Q: What chemical problem does this site on the DUF4376 domain-containing protein from Pseudomonas pose?

A: A binder has to cover greasy helical surfaces while accommodating the polar side chains among them and an adjoining loop that carries acidic groups. All structures and outcomes here are computed, and none comes from an experiment.

Q: The target sequence is: MDEIYEIEGGYWTGRKSEIGEEDGAPSGWTRKAPPEVSGSIELPWVDKAENRPEVIALPISPDQVDAERNRRIDAGVEFNGKMYQSGQSDRENIAGAAQLAFMAIVSGAQAGDLRWADPDSDYVWIASDNSLVPMDAQTVVELGRAAAAEKQALIFAARTLKDMDPIPVDYTDDKWWP

The starting design, a 66-residue minibinder, is: SEAAAERIERLKELQRRLIEAMPEEERREYARLQWAFFNEPGTPEKAARIFRRMVAILRARLRALQ

Predicted structure:
Amino acid sequence: MDEIYEIEGGYWTGRKSEIGEEDGAPSGWTRKAPPEVSGSIELPWVDKAENRPEVIALPISPDQVDAERNRRIDAGVEFNGKMYQSGQSDRENIAGAAQLAFMAIVSGAQAGDLRWADPDSDYVWIASDNSLVPMDAQTVVELGRAAAAEKQALIFAARTLKDMDPIPVDYTDDKWWP
Amino acid sequence: SEAAAERIERLKELQRRLIEAMPEEERREYARLQWAFFNEPGTPEKAARIFRRMVAILRARLRALQ
């Protein structure tokens, strides 16, 4: 029994079947297995003109670029020599803290004042390495700015990639990202 | 802490009151400045100018409420 692969529009549909070793493949099916492609997605292909195998480069989709963007957004924010977590809840916490810190500055919080949020204890942020980082209100505002700027830079880098034709197969390479 | 929660709530309430006290034109300017400060690329000097303008707007409203 040989494996056969269903092909539509020159691509594997994801369906497989079996056929006798001496049987001809039905219309729309081929014995030629999809080639291994670089990257995280394996897509089907077929030799459209000849009996020779051909590697058809699978196009990188905009959704793949968006997934890489989101992975990088969630991978943390570098700020003042430390990494801080930047998942969705972390970004919400950073934005909220930055807004409060900004209002504390408006209300007279001074540089070096670690008690701007809690008069009874220093304000600290937990870095990704679990260290406790004391922050005055000015520093929290700058953390919020750094997090938002990094996210924006990643969004624009992803837009640049998605506007390319074709989207580069090496789109995950750091050279494409800030 | 209970003291931290009270201060945080006071800061949130103050922000809401100051924004609500802005004339519509000033509110639009403030919203644009806030977006630019956190989202636009720029030099530290540009960021400082935007920051100072935002603070000036809010402190003017704060004085008017007092």
């Amino acid at each position: 029994m040989d494996e056969i692969y269903e092909i539509e529009g020159g691509y594997w549909t994801g369906r497989k079947s079996e056929i006798g070793e001496e049987d001809g493949a039905p219309s729309g099916w081929t014995r030629k297995a999809p080639p291994e492609v670089s990257g995280s997605i394996e897509l089907p292909w077929v030799d459209k003109a000849e009996n020779r195998p051909e590697v058809i480069a699978l196009p990188i989709s905009p959704d793949q670029v968006d997934a890489e963007r989101n992975r990088r957004i969630d991978a943390g924010v570098e700020f003042n020599g430390k990494m801080y977590q930047s998942g969705q809840s972390d970004r919400e916490n950073i934005a909220g803290a930055a807004q409060l810190a900004f209002m504390a500055i408006v209300s007279g919080a001074q540089a070096g004042d670690l008690r701007w949020a809690d008069p009874d204890s220093d304000y600290v942020w937990i870095a990704s390495d679990n260290s406790l980082v004391p922050m005055d209100a000015q520093t929290v505002v700058e953390l919020g700015r750094a997090a938002a700027a990094e996210k924006q830079a990643l969004i624009f880098a992803a837009r640049t990639l998605k506007d390319m034709d074709p989207i580069p197969v090496d789109y995950t390479d750091d050279k494409w990202w800030p | 802490s209970e003291a931290a929660a009270e201060r945080i709530e006071r800061l949130k309430e103050l922000q809401r009151r100051l924004i609500e006290a802005m004339p519509e034109e000033e509110r639009r300017e403030y919203a644009r400045l806030q977006w630019a400060f956190f989202n636009e690329p720029g030099t530290p000097e540009k960021a400082a100018r935007i920051f100072r303008r935002m603070v000036a707007i809010l402190r003017a409203r704060l004085r008017a409420l007092q």

How do they meet?

A: The binder's first helix lies against target Leu100, Met103 and the loop from Arg115 to Asp120. Its second reaches target Val141 and Arg145, and its third covers Phe102, Ile105 and Val106. Every residue we discuss numbered above 66 is the target's, and the rest are the binder's. This design is the baseline until a candidate improves on it.

Q: What happens with L11F and F38Y together?

A: The pair gives a predicted loss. In the first helix, Phe11 touches Met103 and Ala104 just as leucine does. In the second, Tyr38 keeps Gly144 but trades Ala98 and Arg145 for Ala148. The added hydroxyl may suit that surface poorly, though either replacement could be responsible.

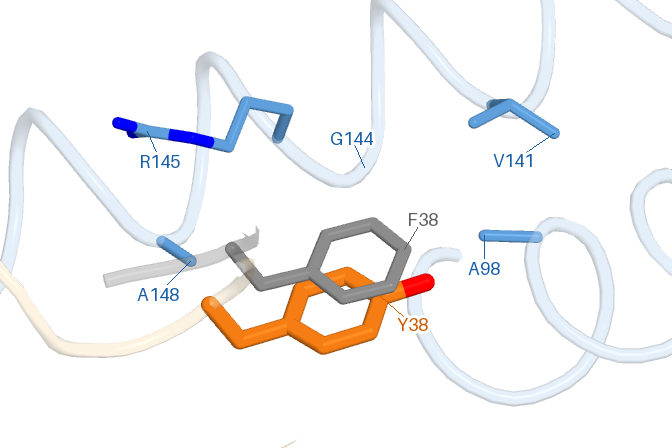
F38Y is shown with the old side chain in gray, the new one in orange, and target Ala98, Val141, Gly144, Arg145 and Ala148 in blue. Only one of the repeated predictions is pictured each time, with dashes for its possible hydrogen bonds; the description keeps to bonds found in a majority of the models.

Q: And A47F, in the third helix?

A: The prediction is essentially unchanged, so the baseline stays. Alanine only grazes target Arg145, whereas phenylalanine rests against it, but the extra contact brings no evident benefit.

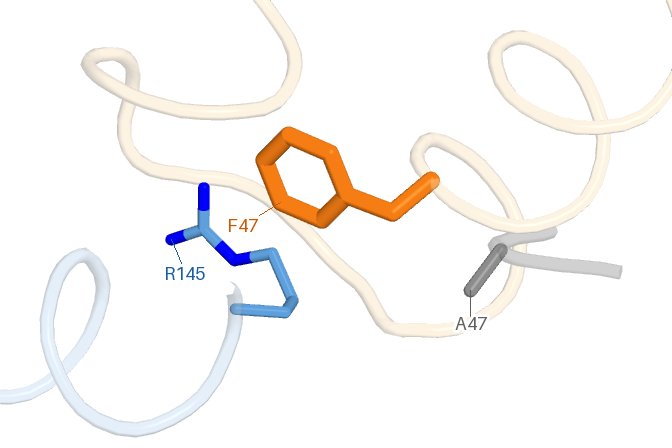
A47F is shown beside target Arg145.

Q: What does Q34D do in the second helix?

A: The modelled interaction gets stronger, and this candidate becomes the baseline. Gln34 hardly reaches target Gln99, but Asp34 hydrogen-bonds to it. The shorter side chain probably places its carboxylate well to accept a bond from the target's amide. In this baseline, Gln15 also bonds to Gln99, and Phe38 sits against Ala98, Gln99 and Phe102.

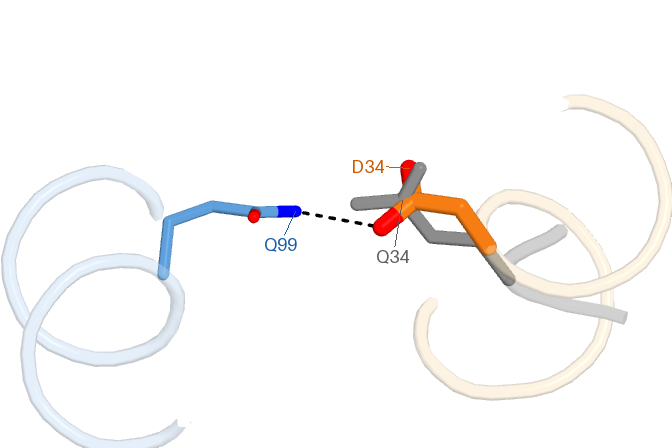
Q34D is shown with target Gln99.

Q: What about Y30F, in the same helix?

A: This candidate is less likely to bind, by the model. Phe30 settles against target Phe102, which tyrosine only brushes. However, Asp34 loses its bond to Gln99, and Phe38 leaves Gln99 and Phe102. Removing the hydroxyl seems to gain one ring contact at the expense of its neighbors.

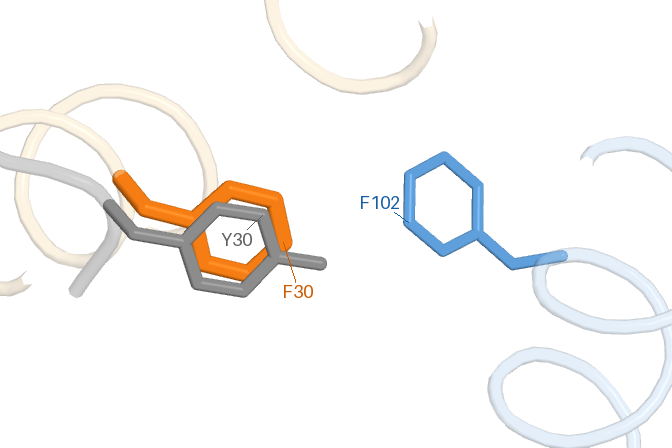
Y30F is shown next to target Phe102.

Q: How does R7M fare in the first helix?

A: It brings a large predicted loss. Arg7 lies along target Ala117 and Pro119 and hydrogen-bonds to the backbone of Arg115 and Trp116. Methionine preserves the packing but has no donor for those backbone carbonyls, which likely explains the drop. The bonds from Ser1 to Asp118 and from Arg59 to Val106 also disappear.

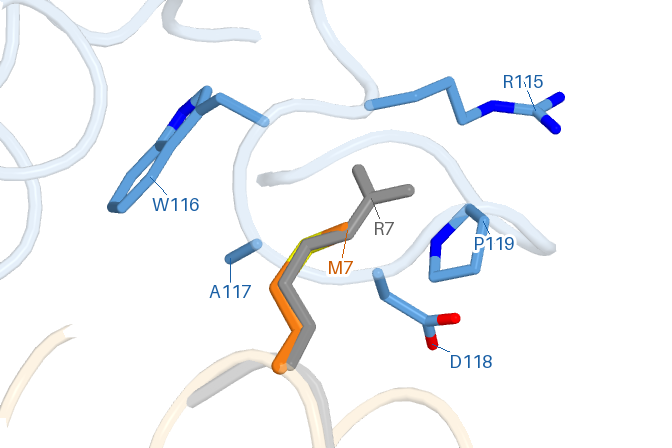
R7M is shown against the target loop from Arg115 to Pro119.

Q: What follows from D34V?

A: The modelled interaction gets much weaker. Valine cannot reproduce aspartate's hydrogen bond to target Gln99 and finds no lasting contact. Gln15 loses its own bond to Gln99, and Phe38 parts from Phe102, suggesting that Asp34 helps organize this whole patch.

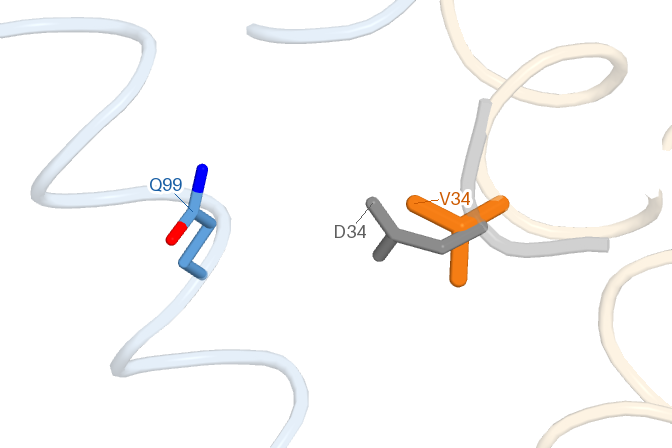
D34V is shown near target Gln99.

Q: And L11Y on its own?

A: That is a predicted loss. Tyrosine retains leucine's contacts with target Met103 and Ala104, and adds both packing and a backbone hydrogen bond at Trp116. Yet Phe38 slips off Gln99, and Arg59 loses its bond to Val106. The larger ring may shift how the binder sits.

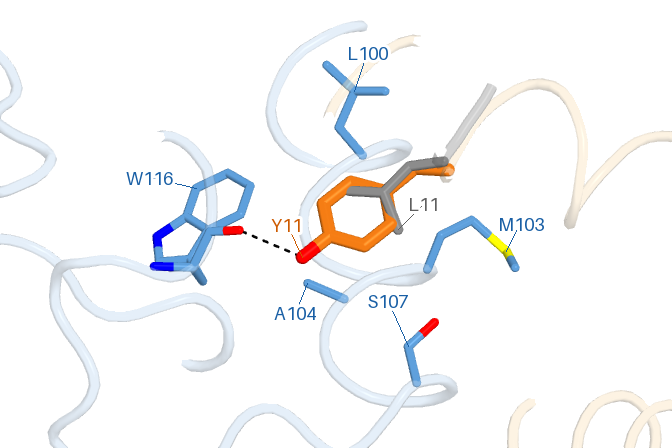
L11Y is shown among target Leu100, Met103, Ala104, Ser107 and Trp116.

Q: What does the model make of Q15K, further along that helix?

A: Binding becomes far less likely in the model. Both glutamine and lysine hydrogen-bond to target Gln99 and lie against Met103, so the contacts don't explain it. Burying a positive charge in place of a neutral amide could be costly, but that is conjecture.

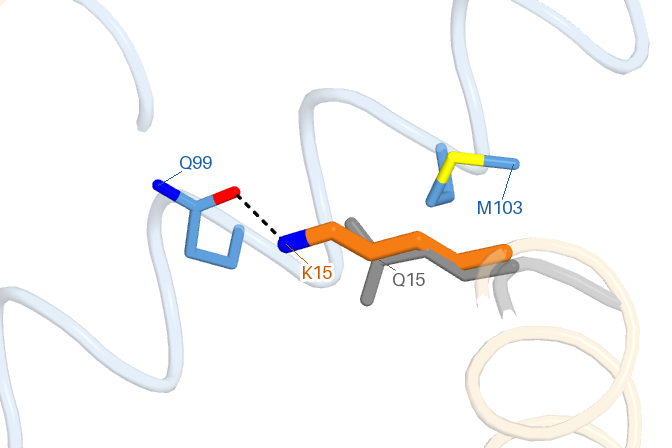
Q15K is shown with target Gln99 and Met103.

Q: What comes of pairing Q15I with L18F?

A: The predicted loss is large, and the model cannot place the binder reliably. In the baseline, Gln15 bonds to target Gln99, while nearby Leu18 just skims Met103. Isoleucine cannot make that bond and phenylalanine adds bulk, but their effects can't be separated.

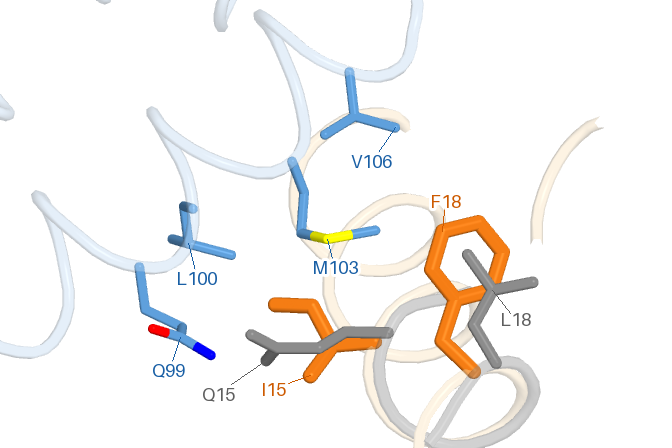
Q15I and L18F are shown with target Gln99, Leu100, Met103 and Val106.

Q: How about S1R with F38L?

A: Together they greatly weaken the modelled interaction. At the binder's tip, serine's hydrogen bond to target Asp118 gives way to a glancing contact between arginine and Asp120, despite their opposite charges. Leu38 touches Ala148 instead of the aromatic ring's partners, Ala98, Gln99 and Phe102. Asp34 also loses its bond. Either replacement could drive the result.

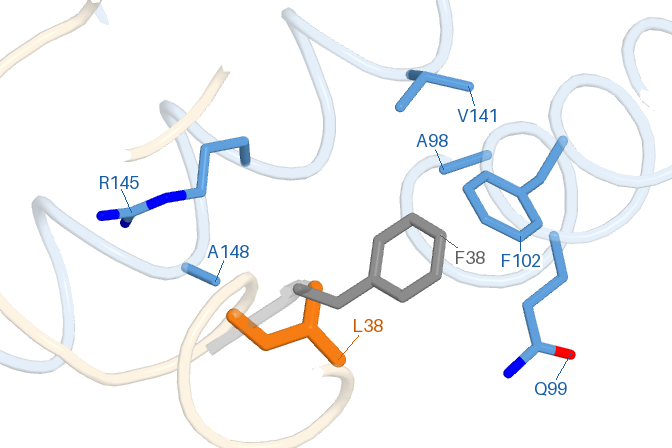
F38L is shown with target Ala98, Gln99, Phe102, Val141, Arg145 and Ala148.

Q: And R7L with L14Q, both in the first helix?

A: This candidate is much less likely to bind, by the model. Leu7 keeps target Ala117 but gives up Pro119 and arginine's bonds to the loop backbone. Gln14 stays on Met103, like leucine, and adds a hydrogen bond to Ser107. The outcome echoes R7M, although the glutamine's share is unknown.

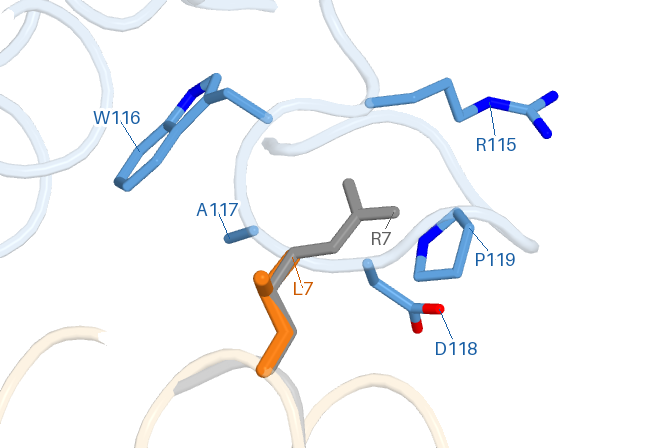
R7L is shown beside target Arg115, Trp116, Ala117, Asp118 and Pro119.

Q: What happens when L11A accompanies L18F?

A: The model predicts a severe loss and finds no dependable arrangement for the complex. Alanine probably leaves a gap where Leu11 covers target Met103 and Ala104. However, L18F appears in both candidates that cannot be placed, so it may contribute too.

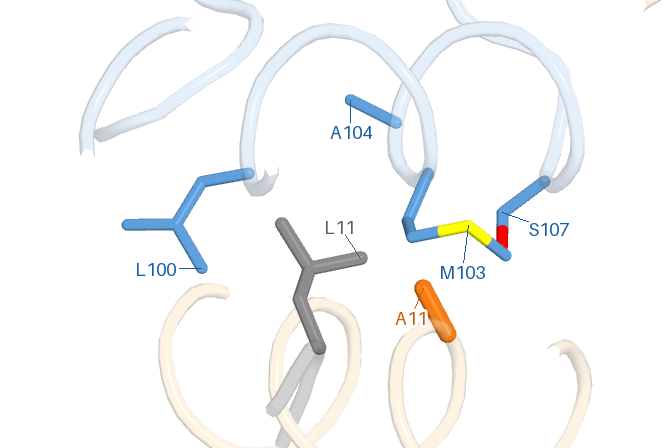
L11A is shown with target Leu100, Met103, Ala104 and Ser107.

Q: What do A4G and E40G do?

A: They give a predicted gain, and both enter the baseline. Ala4, in the first helix, rests on target Asp118, whereas glycine only skims the loop. Meanwhile, Ser1 makes further hydrogen bonds to Asp118 and Asp120, and Ile8 reaches Ala117. In the turn after the second helix, Glu40 has no stable partner, but Gly40 bonds to Arg145 through its backbone. Glycine's small size and flexibility may allow a closer fit at either place, though neither replacement can be credited alone.

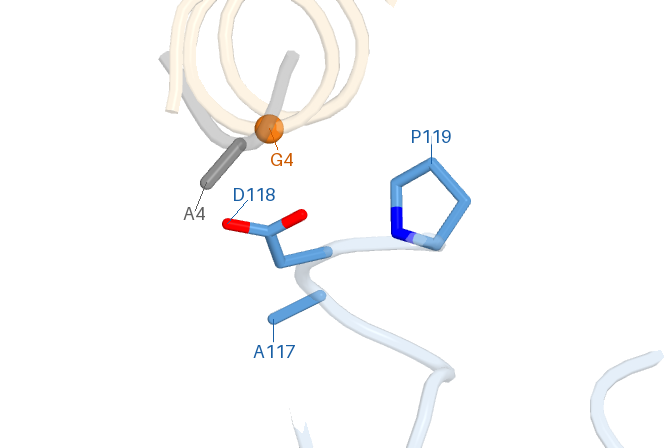
A4G is shown next to target Ala117, Asp118 and Pro119.

Q: How does F38Q fare alongside L62E?

A: The modelled interaction weakens sharply. Gln38 abandons the ring's contacts with target Ala98, Gln99 and Phe102, and merely brushes Ala148. Asp34 loses its bond to Gln99, and the backbones of Ala36 and Phe37 lose theirs to Arg145. In the third helix, leucine and glutamate at position 62 both barely reach Val106. The missing ring is the likelier cause, but it isn't isolated.

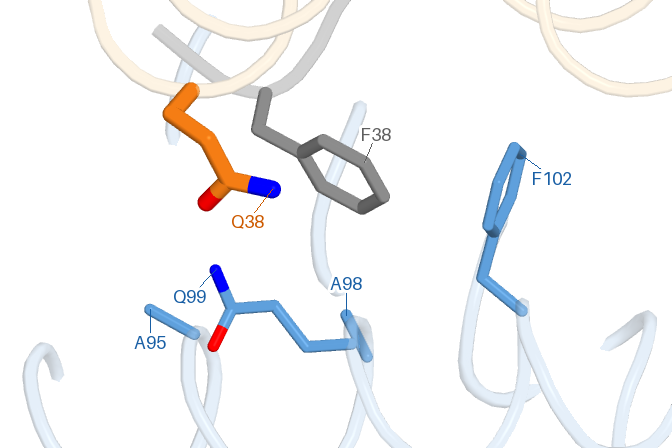
F38Q is shown with target Ala95, Ala98, Gln99 and Phe102.

Q: What about N39G with G40E?

A: Moving the glycine back one position and restoring the glutamate gives a predicted loss. The backbone bonds from Asn39 to target Gln152 and from Gly40 to Arg145 fade to light touches, and Ala36 also lets go of Arg145. Backbone shape here seems to matter more than offering the arginine an opposite charge.

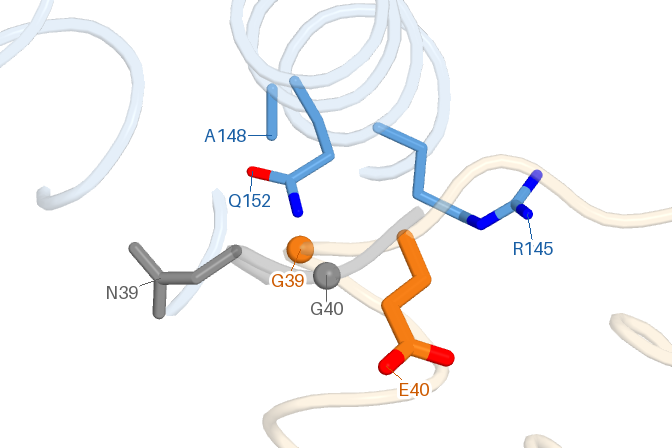
N39G and G40E are shown with target Arg145, Ala148 and Gln152.

Q: And F37I, in the second helix?

A: By the model, binding is far less likely. Phe37 lies against target Val141 and Arg145, and its backbone bonds to that arginine. Isoleucine retains only the packing against Arg145, while Ala36, Asn39 and Gly40 lose their backbone bonds as well. The ring probably seats the end of this helix in a way that a shorter, branched side chain cannot.

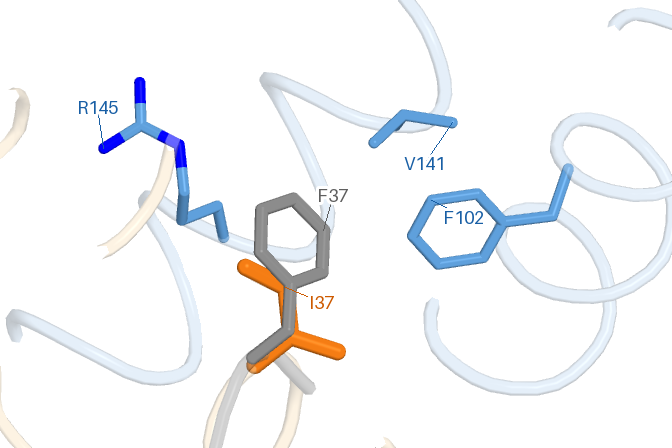
F37I is shown with target Phe102, Val141 and Arg145.

Q: What results from A36R with M54Q?

A: The modelled interaction gets weaker, with no explanation in the contacts. Position 36 keeps its backbone bond to target Arg145, and position 54, in the third helix, still meets Phe102. An added positive charge near arginine or a polar amide against the ring could be unfavorable.

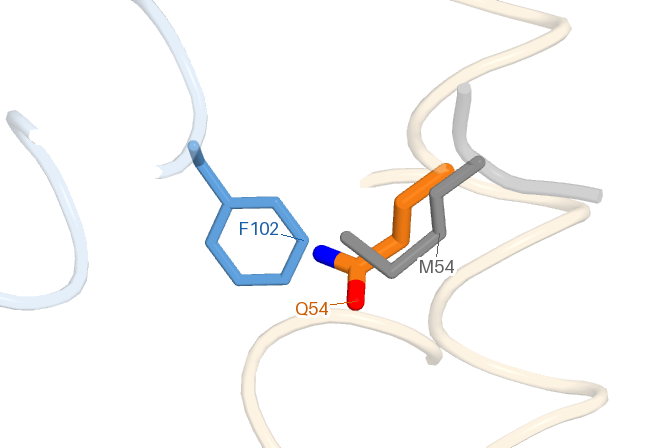
M54Q is shown beside target Phe102.

Q: What do L14Y and P41D do together?

A: They produce a large predicted loss. Leu14 rests on target Met103, but tyrosine only grazes it and Ser107. Pro41, in the turn, sits against Gln152 and Phe156, whereas aspartate has no consistent contact. The backbone bonds from Ala36, Asn39 and Gly40 vanish too. Proline's rigid, nonpolar ring may support that turn, though the tyrosine could share responsibility.

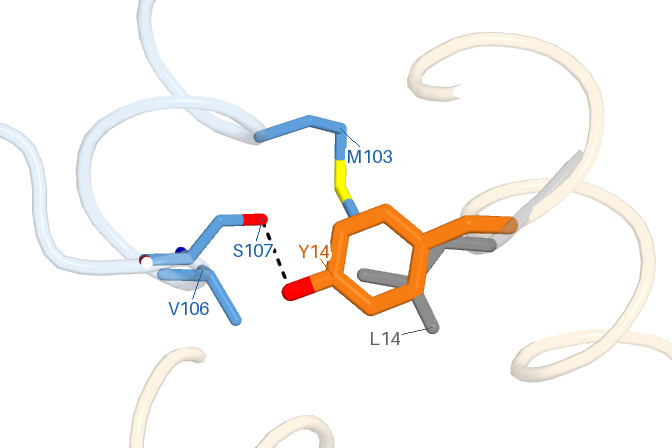
L14Y is shown with target Met103, Val106 and Ser107.

Q: Which design comes out best overall?

A: The one carrying Q34D, A4G and E40G. It is far more likely to bind than the starting design, by the model, and its interface is predicted with confidence.

Its sequence is: SEAGAERIERLKELQRRLIEAMPEEERREYARLDWAFFNGPGTPEKAARIFRRMVAILRARLRALQ

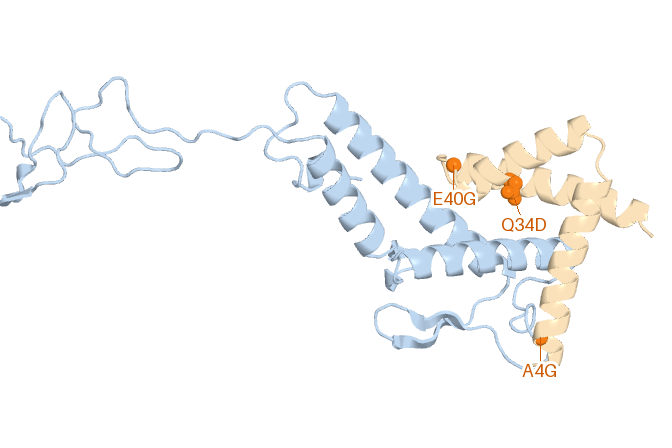
The whole final complex is shown with the target in pale blue, the binder in pale orange, and side chains that differ from the start as orange spheres.

Q: So what does this target want from a binder?

A: The predictions favor precise polar contacts around a hydrophobic center. On the binder, that means Arg7 donating hydrogen bonds to the target's loop backbone, and Asp34 with neutral Gln15 engaging target Gln99. Phe37 supplies a ring against Val141 and Arg145, and leucine rather than an aromatic residue suits position 11, over Met103. Phe38 also looks valuable, though it is only ever replaced alongside another residue.

Phe51, Met54, Val55 and Leu58 cover target Phe102, and Arg59 bonds to the backbone nearby, but none is tested alone. Glycines at 4 and 40 are favored as a pair, with the backbone from Ala36 to Gly40 engaging Arg145 and Gln152, and Pro41 resting on Phe156.

The predictions argue against nonpolar side chains at 7 or 34, lysine at 15, isoleucine at 37 and removing the hydroxyl of Tyr30. Added bulk or a new contact is not enough, particularly when existing hydrogen bonds are lost in exchange.